# Designing a minibinder against an Actinoplanes beta/gamma crystallin

This site on a beta/gamma crystallin from Actinoplanes posed a problem of mixed chemistry. Its strands and loops presented tyrosine rings and aliphatic side chains among acidic, basic and amide groups. A binder had to cover nonpolar surface without leaving buried polar atoms short of partners.

Target sequence: MASPASAMPDARNLEVYSDANRLGIYKNIFATTEVRDFGVMGLNDKISSIATNGVSWCFFDHVGFGGDSFRMGAYQYKSNLTADGWNDRISSAQVC

Starting binder, 86 residues: SKEKVIKFAEKARDLIAEKYKDKELIEMVDNFIVNLKHFLAMGVISPVEAREEVKEHVKNMFKLEGKSEKEAKEILKKAEDAVYNQ

Structure prediction before any mutation:
């Protein structure tokens, strides 16, 4: 009877993968507007592909939203961050 | 059921692709359907919840692409009727 907390109703949903093409270690980020340190998920400097849902996200090369950054729009997919020069560089992210 | 809501989303995708030559809209729908299938498989969203989320996300995609909510609702009604009202 209880409805589980849903990752899909939350437009903030962010999916990150440690290898290109949705492979490797997978984390589904939901019910939050930020990840201050991907290292607590074992993904600091390991993220290689990303999918966004209904909002945009900004990604940073330092923990705590510091350093260089880039933005992904809603419902977008980056299959291989090497093409962007961001492979294995991401340390934090937040809705923007 | 899980199969029905996936068919609902896929039918909506087909109708959108048929009516609009908007590659960015189609890409957003395709990316959403991959996400939907994944969350249904993990059991973090129920098929009942997912049926409503398909509607909300398609409306959001139409808004992002400068299309009207009415257009999204017309597509969603056709898709929903095709899958659920046989």
């Amino acid at each position: 009877m209880a409805s589980p907390a849903s990752a899909m109703p939350d437009a903030r949903n962010l999916e990150v993968y440690s290898d290109a093409n949705r492979l490797g270690i997978y984390k589904n980020i939901f019910a939050t507007t930020e990840v201050r340190d991907f290292g607590v998920m074992g993904l600091n400097d390991k993220i290689s592909s990303i999918a966004t849902n209904g909002v945009s996200w900004c990604f940073f090369d330092h923990v705590g939203f510091g350093g260089d950054s880039f933005r992904m729009g809603a419902y977008q997919y980056k299959s291989n961050l090497t093409a962007d020069g961001w492979n294995d560089r991401i340390s934090s992210a937040q809705v923007c | 059921s899980k199969e029905k809501v996936i068919k609902f989303a896929e039918k909506a995708r087909d109708l959108i692709a048929e009516k609009y030559k908007d590659k960015e809209l189609i890409e957003m729908v395709d990316n959403f359907i991959v996400n939907l299938k994944h969350f249904l498989a993990m059991g973090v969203i129920s098929p009942v919840e997912a049926r409503e989320e398909v509607k909300e996300h398609v409306k959001n995609m139409f808004k992002l692409e400068g299309k009207s909510e009415k257009e999204a609702k017309e597509i969603l009604k056709k898709a929903e009727d095709a899958v659920y009202n046989q």

All structures and binding outcomes here were computed, and none came from measurement. Each design applied one or more replacements to the running best, which at first was the starting binder.

## F39A

I'd call F39A a predicted loser for binding the target. In the starting binder, F39 on helix 2 rested against target A7, M8 and E15. With alanine, the binder could not be placed reliably, plausibly because a methyl group was too short to reach those residues.

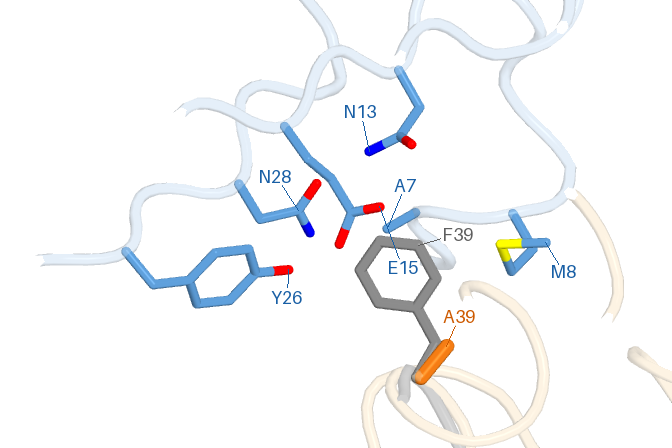
F39A overlaid on the earlier pose, with the old side chain gray, the new one orange, and target residues including A7, M8 and E15 blue. Each close-up shows one of several predicted models, with close polar atoms joined by dashes; the text goes by what most predictions agree on, which may be fewer bonds.

## F39W

When F39W was modeled, the complex with the target was stabilized. Tryptophan gave up target A7 and M8, but touched N53 and hydrogen-bonded to E15, suggesting that a donor suited this acidic neighbor. Elsewhere, binder F32 reached target Y75 and binder H38 bonded to target Y17. F39W was carried forward.

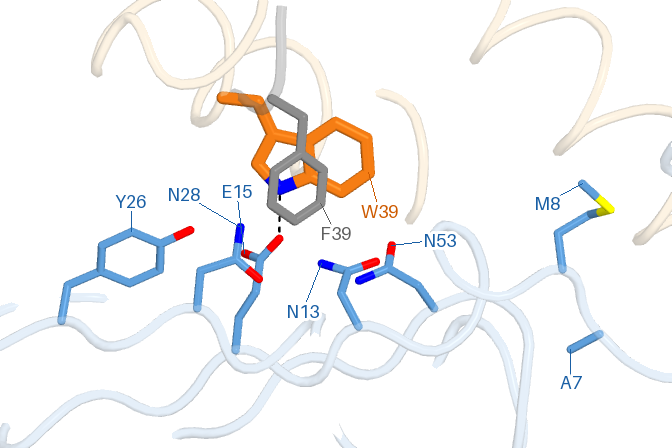
F39W beside target A7, M8, E15 and N53.

## M61F and K63Q

The M61F and K63Q variant was likely to bind far less avidly than the running best. On binder helix 3, M61 had leaned on target Y75, while K63 had no consistent partner. No dependable binding arrangement emerged. A rigid ring may have fitted poorly where methionine could bend, but the two replacements were not separated.

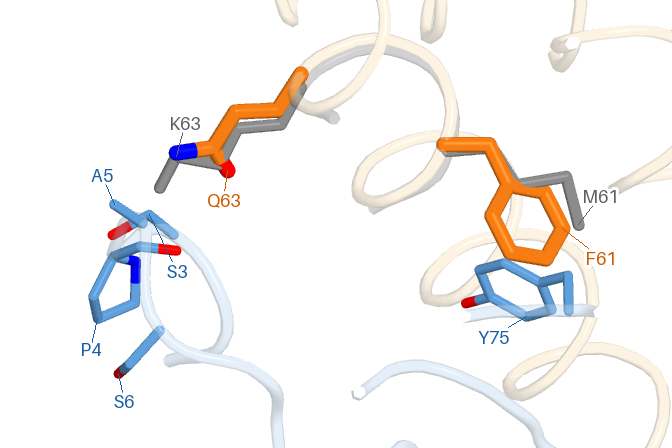
M61F and K63Q overlaid on the earlier pose, with target S3, P4, A5, S6 and Y75.

## N35T and H57W

If N35T and H57W were made, binding would probably be severely compromised. Binder N35 on helix 2 had hydrogen-bonded to target R22, and binder H57 on helix 3 to target Y75. The variant's placement was uncertain. Threonine's shorter polar reach or tryptophan's bulk could have disrupted those bonds.

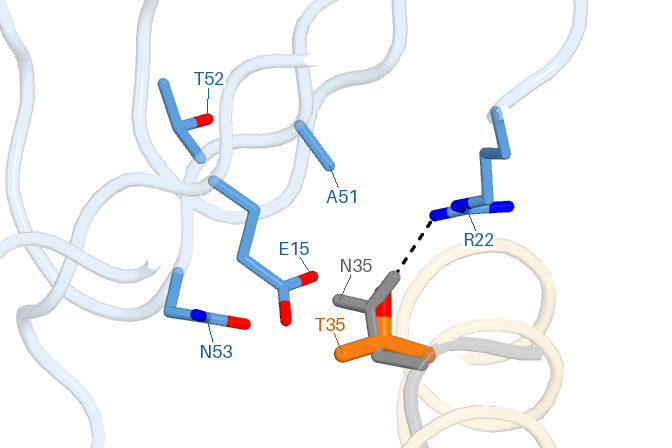
N35T near target E15, R22, A51, T52 and N53.

## N35Y and H57N

I'd call N35Y with H57N a heavy loser for predicted binding. The same bonds to target R22 and Y75 were at stake, and again the model offered no trustworthy complex. Tyrosine added considerable bulk, while asparagine remained small and polar, but this design alone could not assign blame.

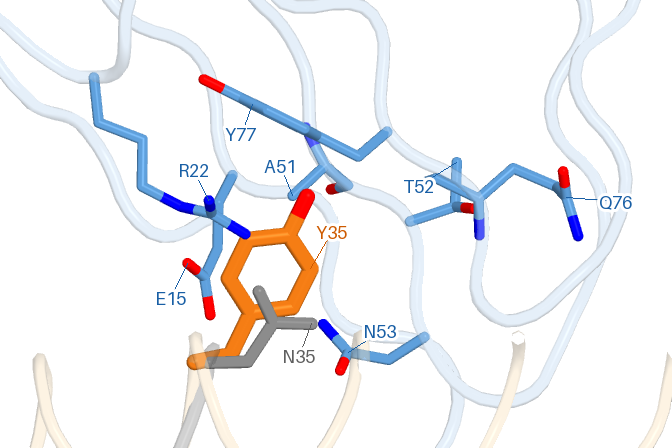
N35Y overlaid on the earlier pose, near target E15, R22, N53 and Y77.

## H38W and H57N

When H38W and H57N were modeled, the complex was greatly stabilized. On binder helix 2, W38 retained histidine's hydrogen bond to target Y17 and its packing with Y17 and Y26, and also reached R22. A broad indole is a good partner for arginine, which may have helped. Binder N57 preserved both the bond and the packing with target Y75.

Both replacements were carried forward, with neither isolated as the cause. The tolerance of N57 here made N35Y the likelier liability in the previous design.

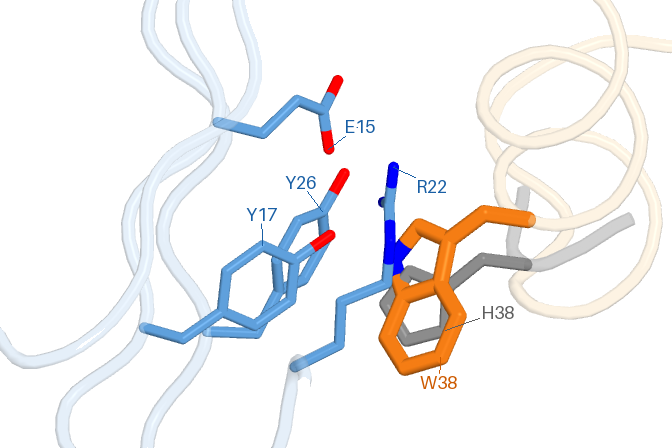
H38W among target E15, Y17, R22 and Y26.

## N60I and K70E

The N60I and K70E variant was expected to bind less avidly than the running best. Binder N60 on helix 3 had hydrogen-bonded to target Y75 and the G54 backbone, and isoleucine exchanged those bonds for packing. Binder position 70, on helix 4, had no regular contact before or after. Either replacement could have caused the decline.

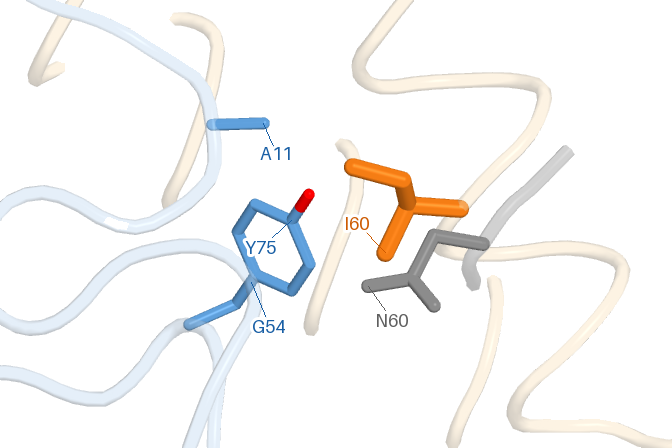
N60I beside target A11, G54 and Y75.

## E56Q and E69A

If E56Q and E69A were made, binding would probably suffer badly. Neither binder glutamate, on helices 3 and 4 respectively, had consistently touched the target, yet the variant lacked a reliable docking position. The pair removed two negative charges, but the contacts did not explain the result.

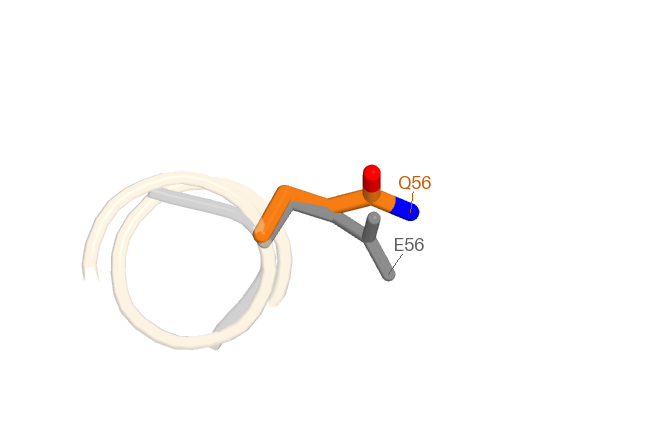
E56Q overlaid on the earlier pose, with no target residue close enough to draw.

## V34D, W39K and E56Q

I'd call V34D, W39K and E56Q together a predicted winner. Binder K39 formed a salt bridge with target E15 in place of tryptophan's hydrogen bond and wider packing. Also on helix 2, D34 only grazed target R22, against which valine had rested. Binder Q56 had no consistent contact.

Nearby, binder N35 gained a bond to target E15, while binder W38 left target Y26, reached L23 and bonded to the R22 backbone. Charge pairing was a plausible contributor, though the gain belonged to the set. All three were carried forward.

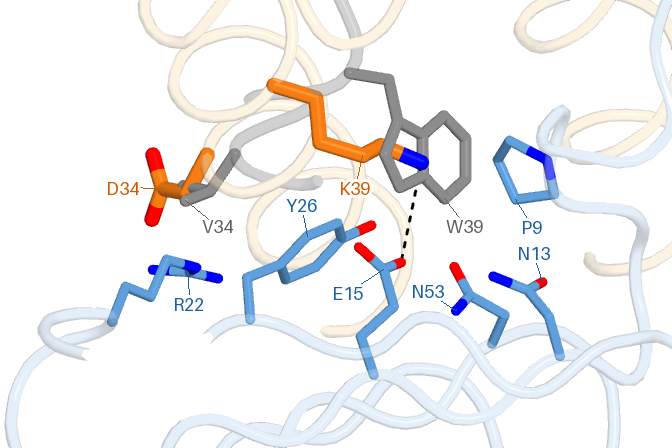
W39K and V34D with target P9, E15, R22, Y26 and N53.

## E49R and L64F

When E49R and L64F were modeled, the complex was strongly destabilized. Both lay on binder helix 3. R49 lost glutamate's faint contact with target P4, while F64 spread beyond leucine's partner, target Y75, onto G54 and A74. Binder M42 lost target Y26, hinting that the extra local contact came with a shift elsewhere.

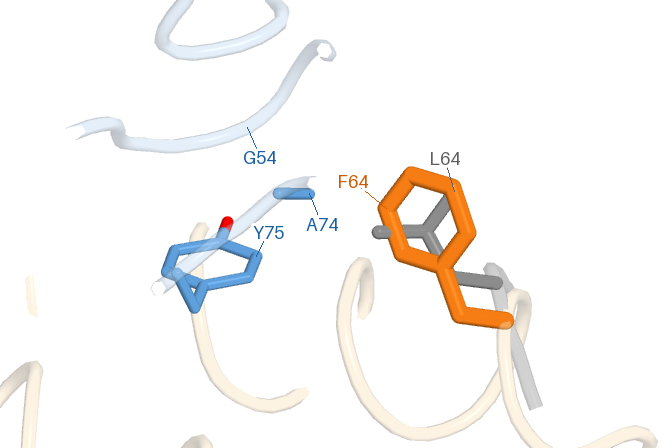
L64F beside target G54, A74 and Y75.

## M28F

The M28F variant was likely to bind much less avidly than the running best. This helix 2 position met target Y75 with either side chain. Binder D34 gained a salt bridge to target R22, among other new contacts, but binder W38 and M42 lost packing with target Y17 and Y26, respectively. The stiffer ring may have nudged the helix out of its favored seat.

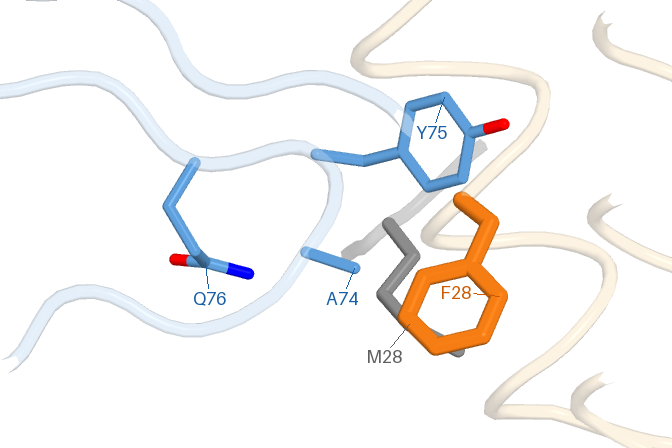
M28F near target A74, Y75 and Q76.

## F32Y, E53F and L64M

If F32Y, E53F and L64M were made, binding would probably be compromised. Binder Y32 on helix 2 stayed against target Y75. On helix 3, F53 met target S6 and A7 where glutamate had only brushed M8, and binder M64 touched target A74 as well as Y75. The added contacts offered no clear explanation for the decline.

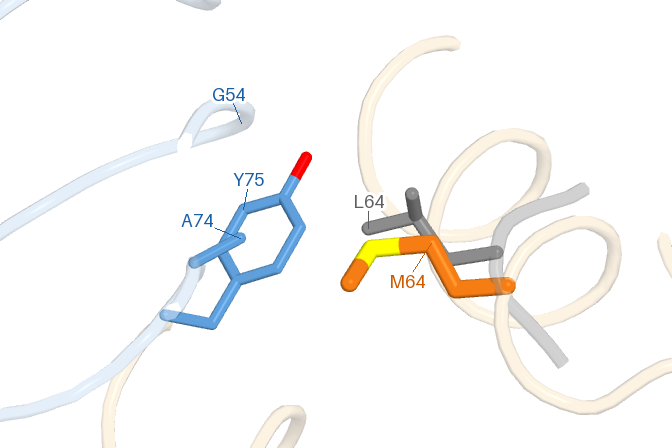
L64M beside target G54, A74 and Y75.

## L64E

I'd call L64E a loser by a wide predicted margin. Glutamate gave up leucine's packing with target Y75 and scarcely reached G54, while binder M42 lost target Y26. A carboxylate, which is costly to remove from water, was probably a poor cover for the tyrosine ring.

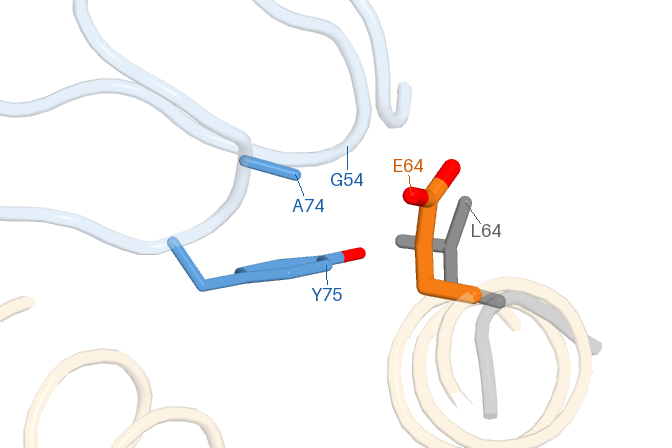
L64E with target G54, A74 and Y75.

## N60I

When N60I was modeled alone, the complex was stabilized. Isoleucine surrendered the hydrogen bonds to target G54 and Y75 and settled against D10, A11 and Y75. Nonpolar packing apparently repaid that loss, and the replacement was carried forward.

Its earlier appearance had included K70E and preceded V34D, W39K and E56Q. Either the companion replacement or the background could therefore account for the reversal.

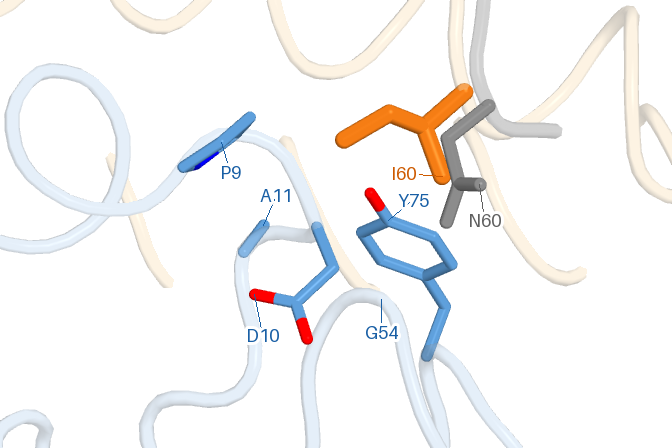
N60I among target P9, D10, A11, G54 and Y75.

## M28V

The M28V variant was expected to bind less avidly than the running best. Valine still touched target Y75, but binder W38 lost its packing with target Y17, even as binder D34 paired with target R22. Both changes had also accompanied M28F, suggesting that methionine's flexible shape mattered more than simply reaching the ring.

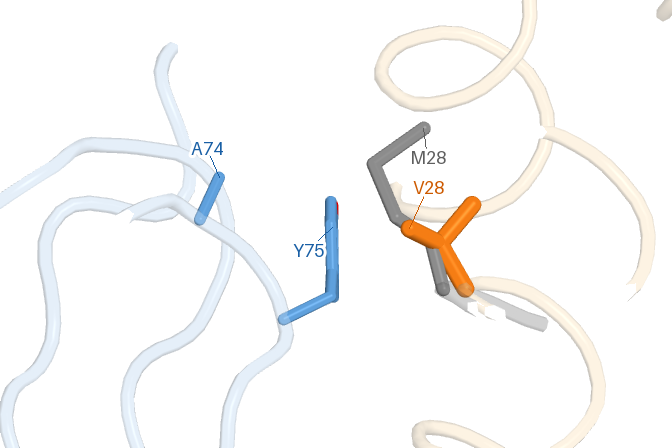
M28V beside target A74 and Y75.

## K39P

If K39P were made, binding would probably be severely weakened. Proline removed the charge that had paired with target E15, and the model found no convincing complex. Because proline also lacks a backbone hydrogen-bond donor, distortion of binder helix 2 may have compounded the loss.

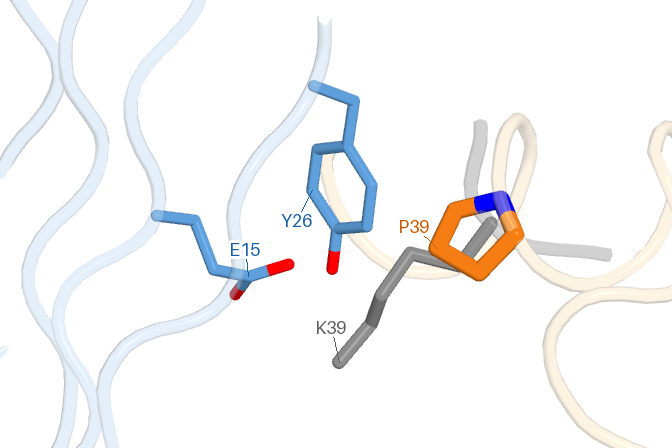
K39P overlaid on the earlier pose, near target E15 and Y26.

## L64F

I'd call L64F on its own a heavy predicted loser. The ring again extended from target Y75 to G54 and A74, but binder K39, V44 and I60 lost packing with target E15, Y26 and D10, respectively. Phenylalanine was thus unfavorable without E49R, perhaps because accommodating it displaced the rest of the binding face.

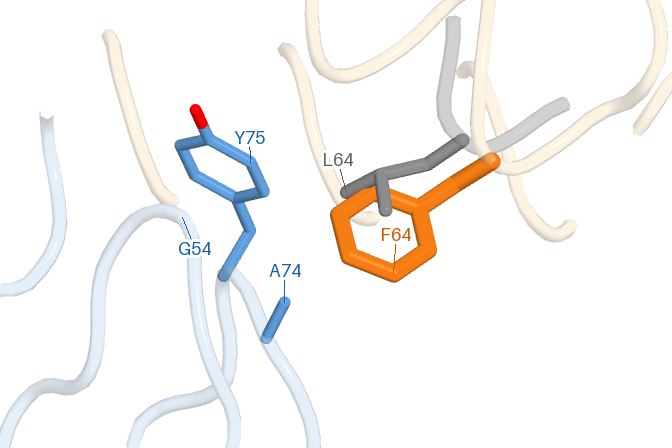
L64F with target G54, A74 and Y75.

## M28W and I60F

When M28W and I60F were modeled, the complex was sharply destabilized. Both original binder residues had touched target Y75, with isoleucine also covering target D10 and A11. The new complex was too uncertain for its contacts to be read. Crowding around the tyrosine was plausible, though neither ring could be singled out.

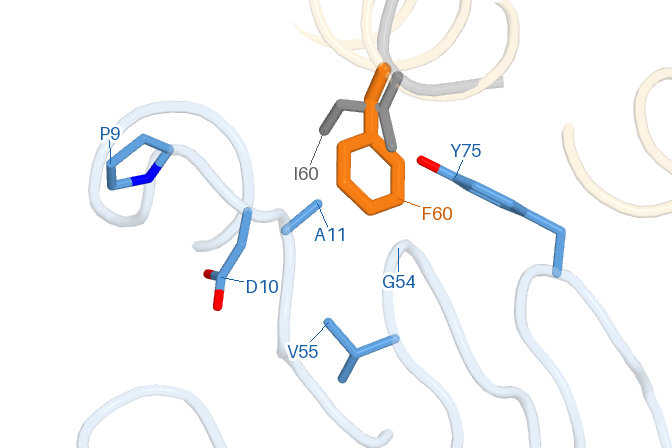
I60F overlaid on the earlier pose, near target D10, A11, G54 and Y75.

## N35H

The N35H variant was likely to bind far less avidly than the running best. Histidine kept asparagine's bonds to target E15 and R22 and added packing with E15, A51 and Y77. However, binder W38, K39 and M42 lost packing with target Y17, E15 and Y26, respectively. The larger side chain seemed to fit at its neighbors' expense.

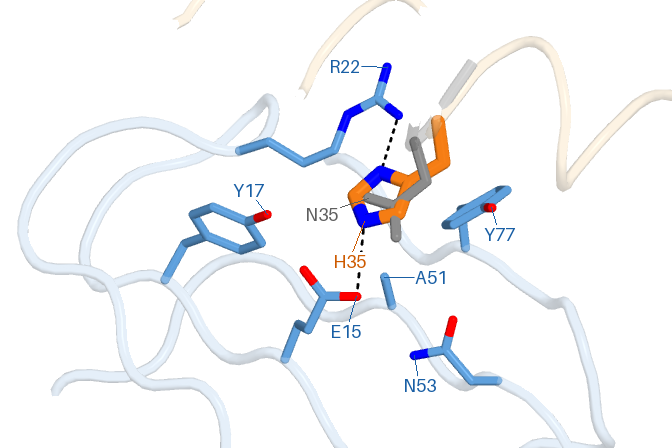
N35H among target E15, R22, A51 and Y77.

## V34D, H38W, F39K, E56Q, H57N and N60I together

The overall best was the design produced by the lone N60I replacement. It carried these six changes, with position 39 having passed through tryptophan. Its interface was modeled with confidence, and its predicted binding was far better than that of the starting binder.

Final sequence: SKEKVIKFAEKARDLIAEKYKDKELIEMVDNFIDNLKWKLAMGVISPVEAREEVKQNVKIMFKLEGKSEKEAKEILKKAEDAVYNQ

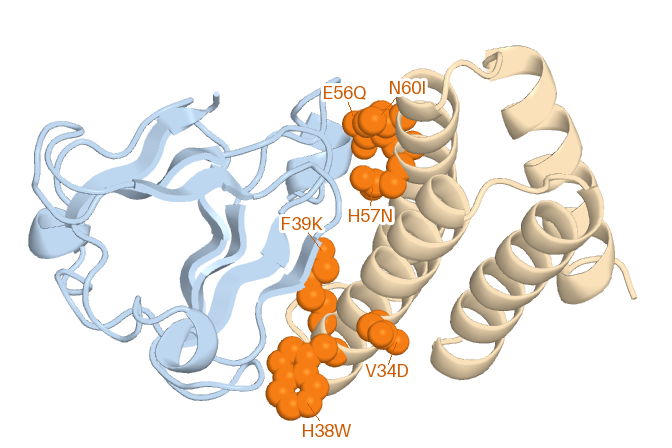
The whole final complex, with the target pale blue, the binder pale orange and side chains that differ from the start as orange spheres.

## What this target wanted from a binder

The predictions favored a closely fitted, mostly nonpolar collar around target Y75. Binder M28, F32, I60, M61 and L64 supplied it, while binder N57 hydrogen-bonded to the tyrosine's side chain and N31 to its backbone. Methionine was preferred at 28 over phenylalanine or valine, and leucine at 64 over phenylalanine or glutamate. Isoleucine was preferred at 60, at least in the final background.

Around target E15 and R22, the models favored a compact amide at binder 35, bonding to both, and a long hydrogen-bond donor at 39, either tryptophan or the final lysine. The best design also placed a broad aromatic, W38, against target Y17, R22 and L23, with binder M42 and V44 covering target Y26.

The predictions argued against alanine or proline at binder 39, rings at 35, a negative charge at 64, and additional aromatic bulk around target Y75. New contacts alone were a poor guide, since several designs gained them locally while losing packing elsewhere and were predicted to bind less well.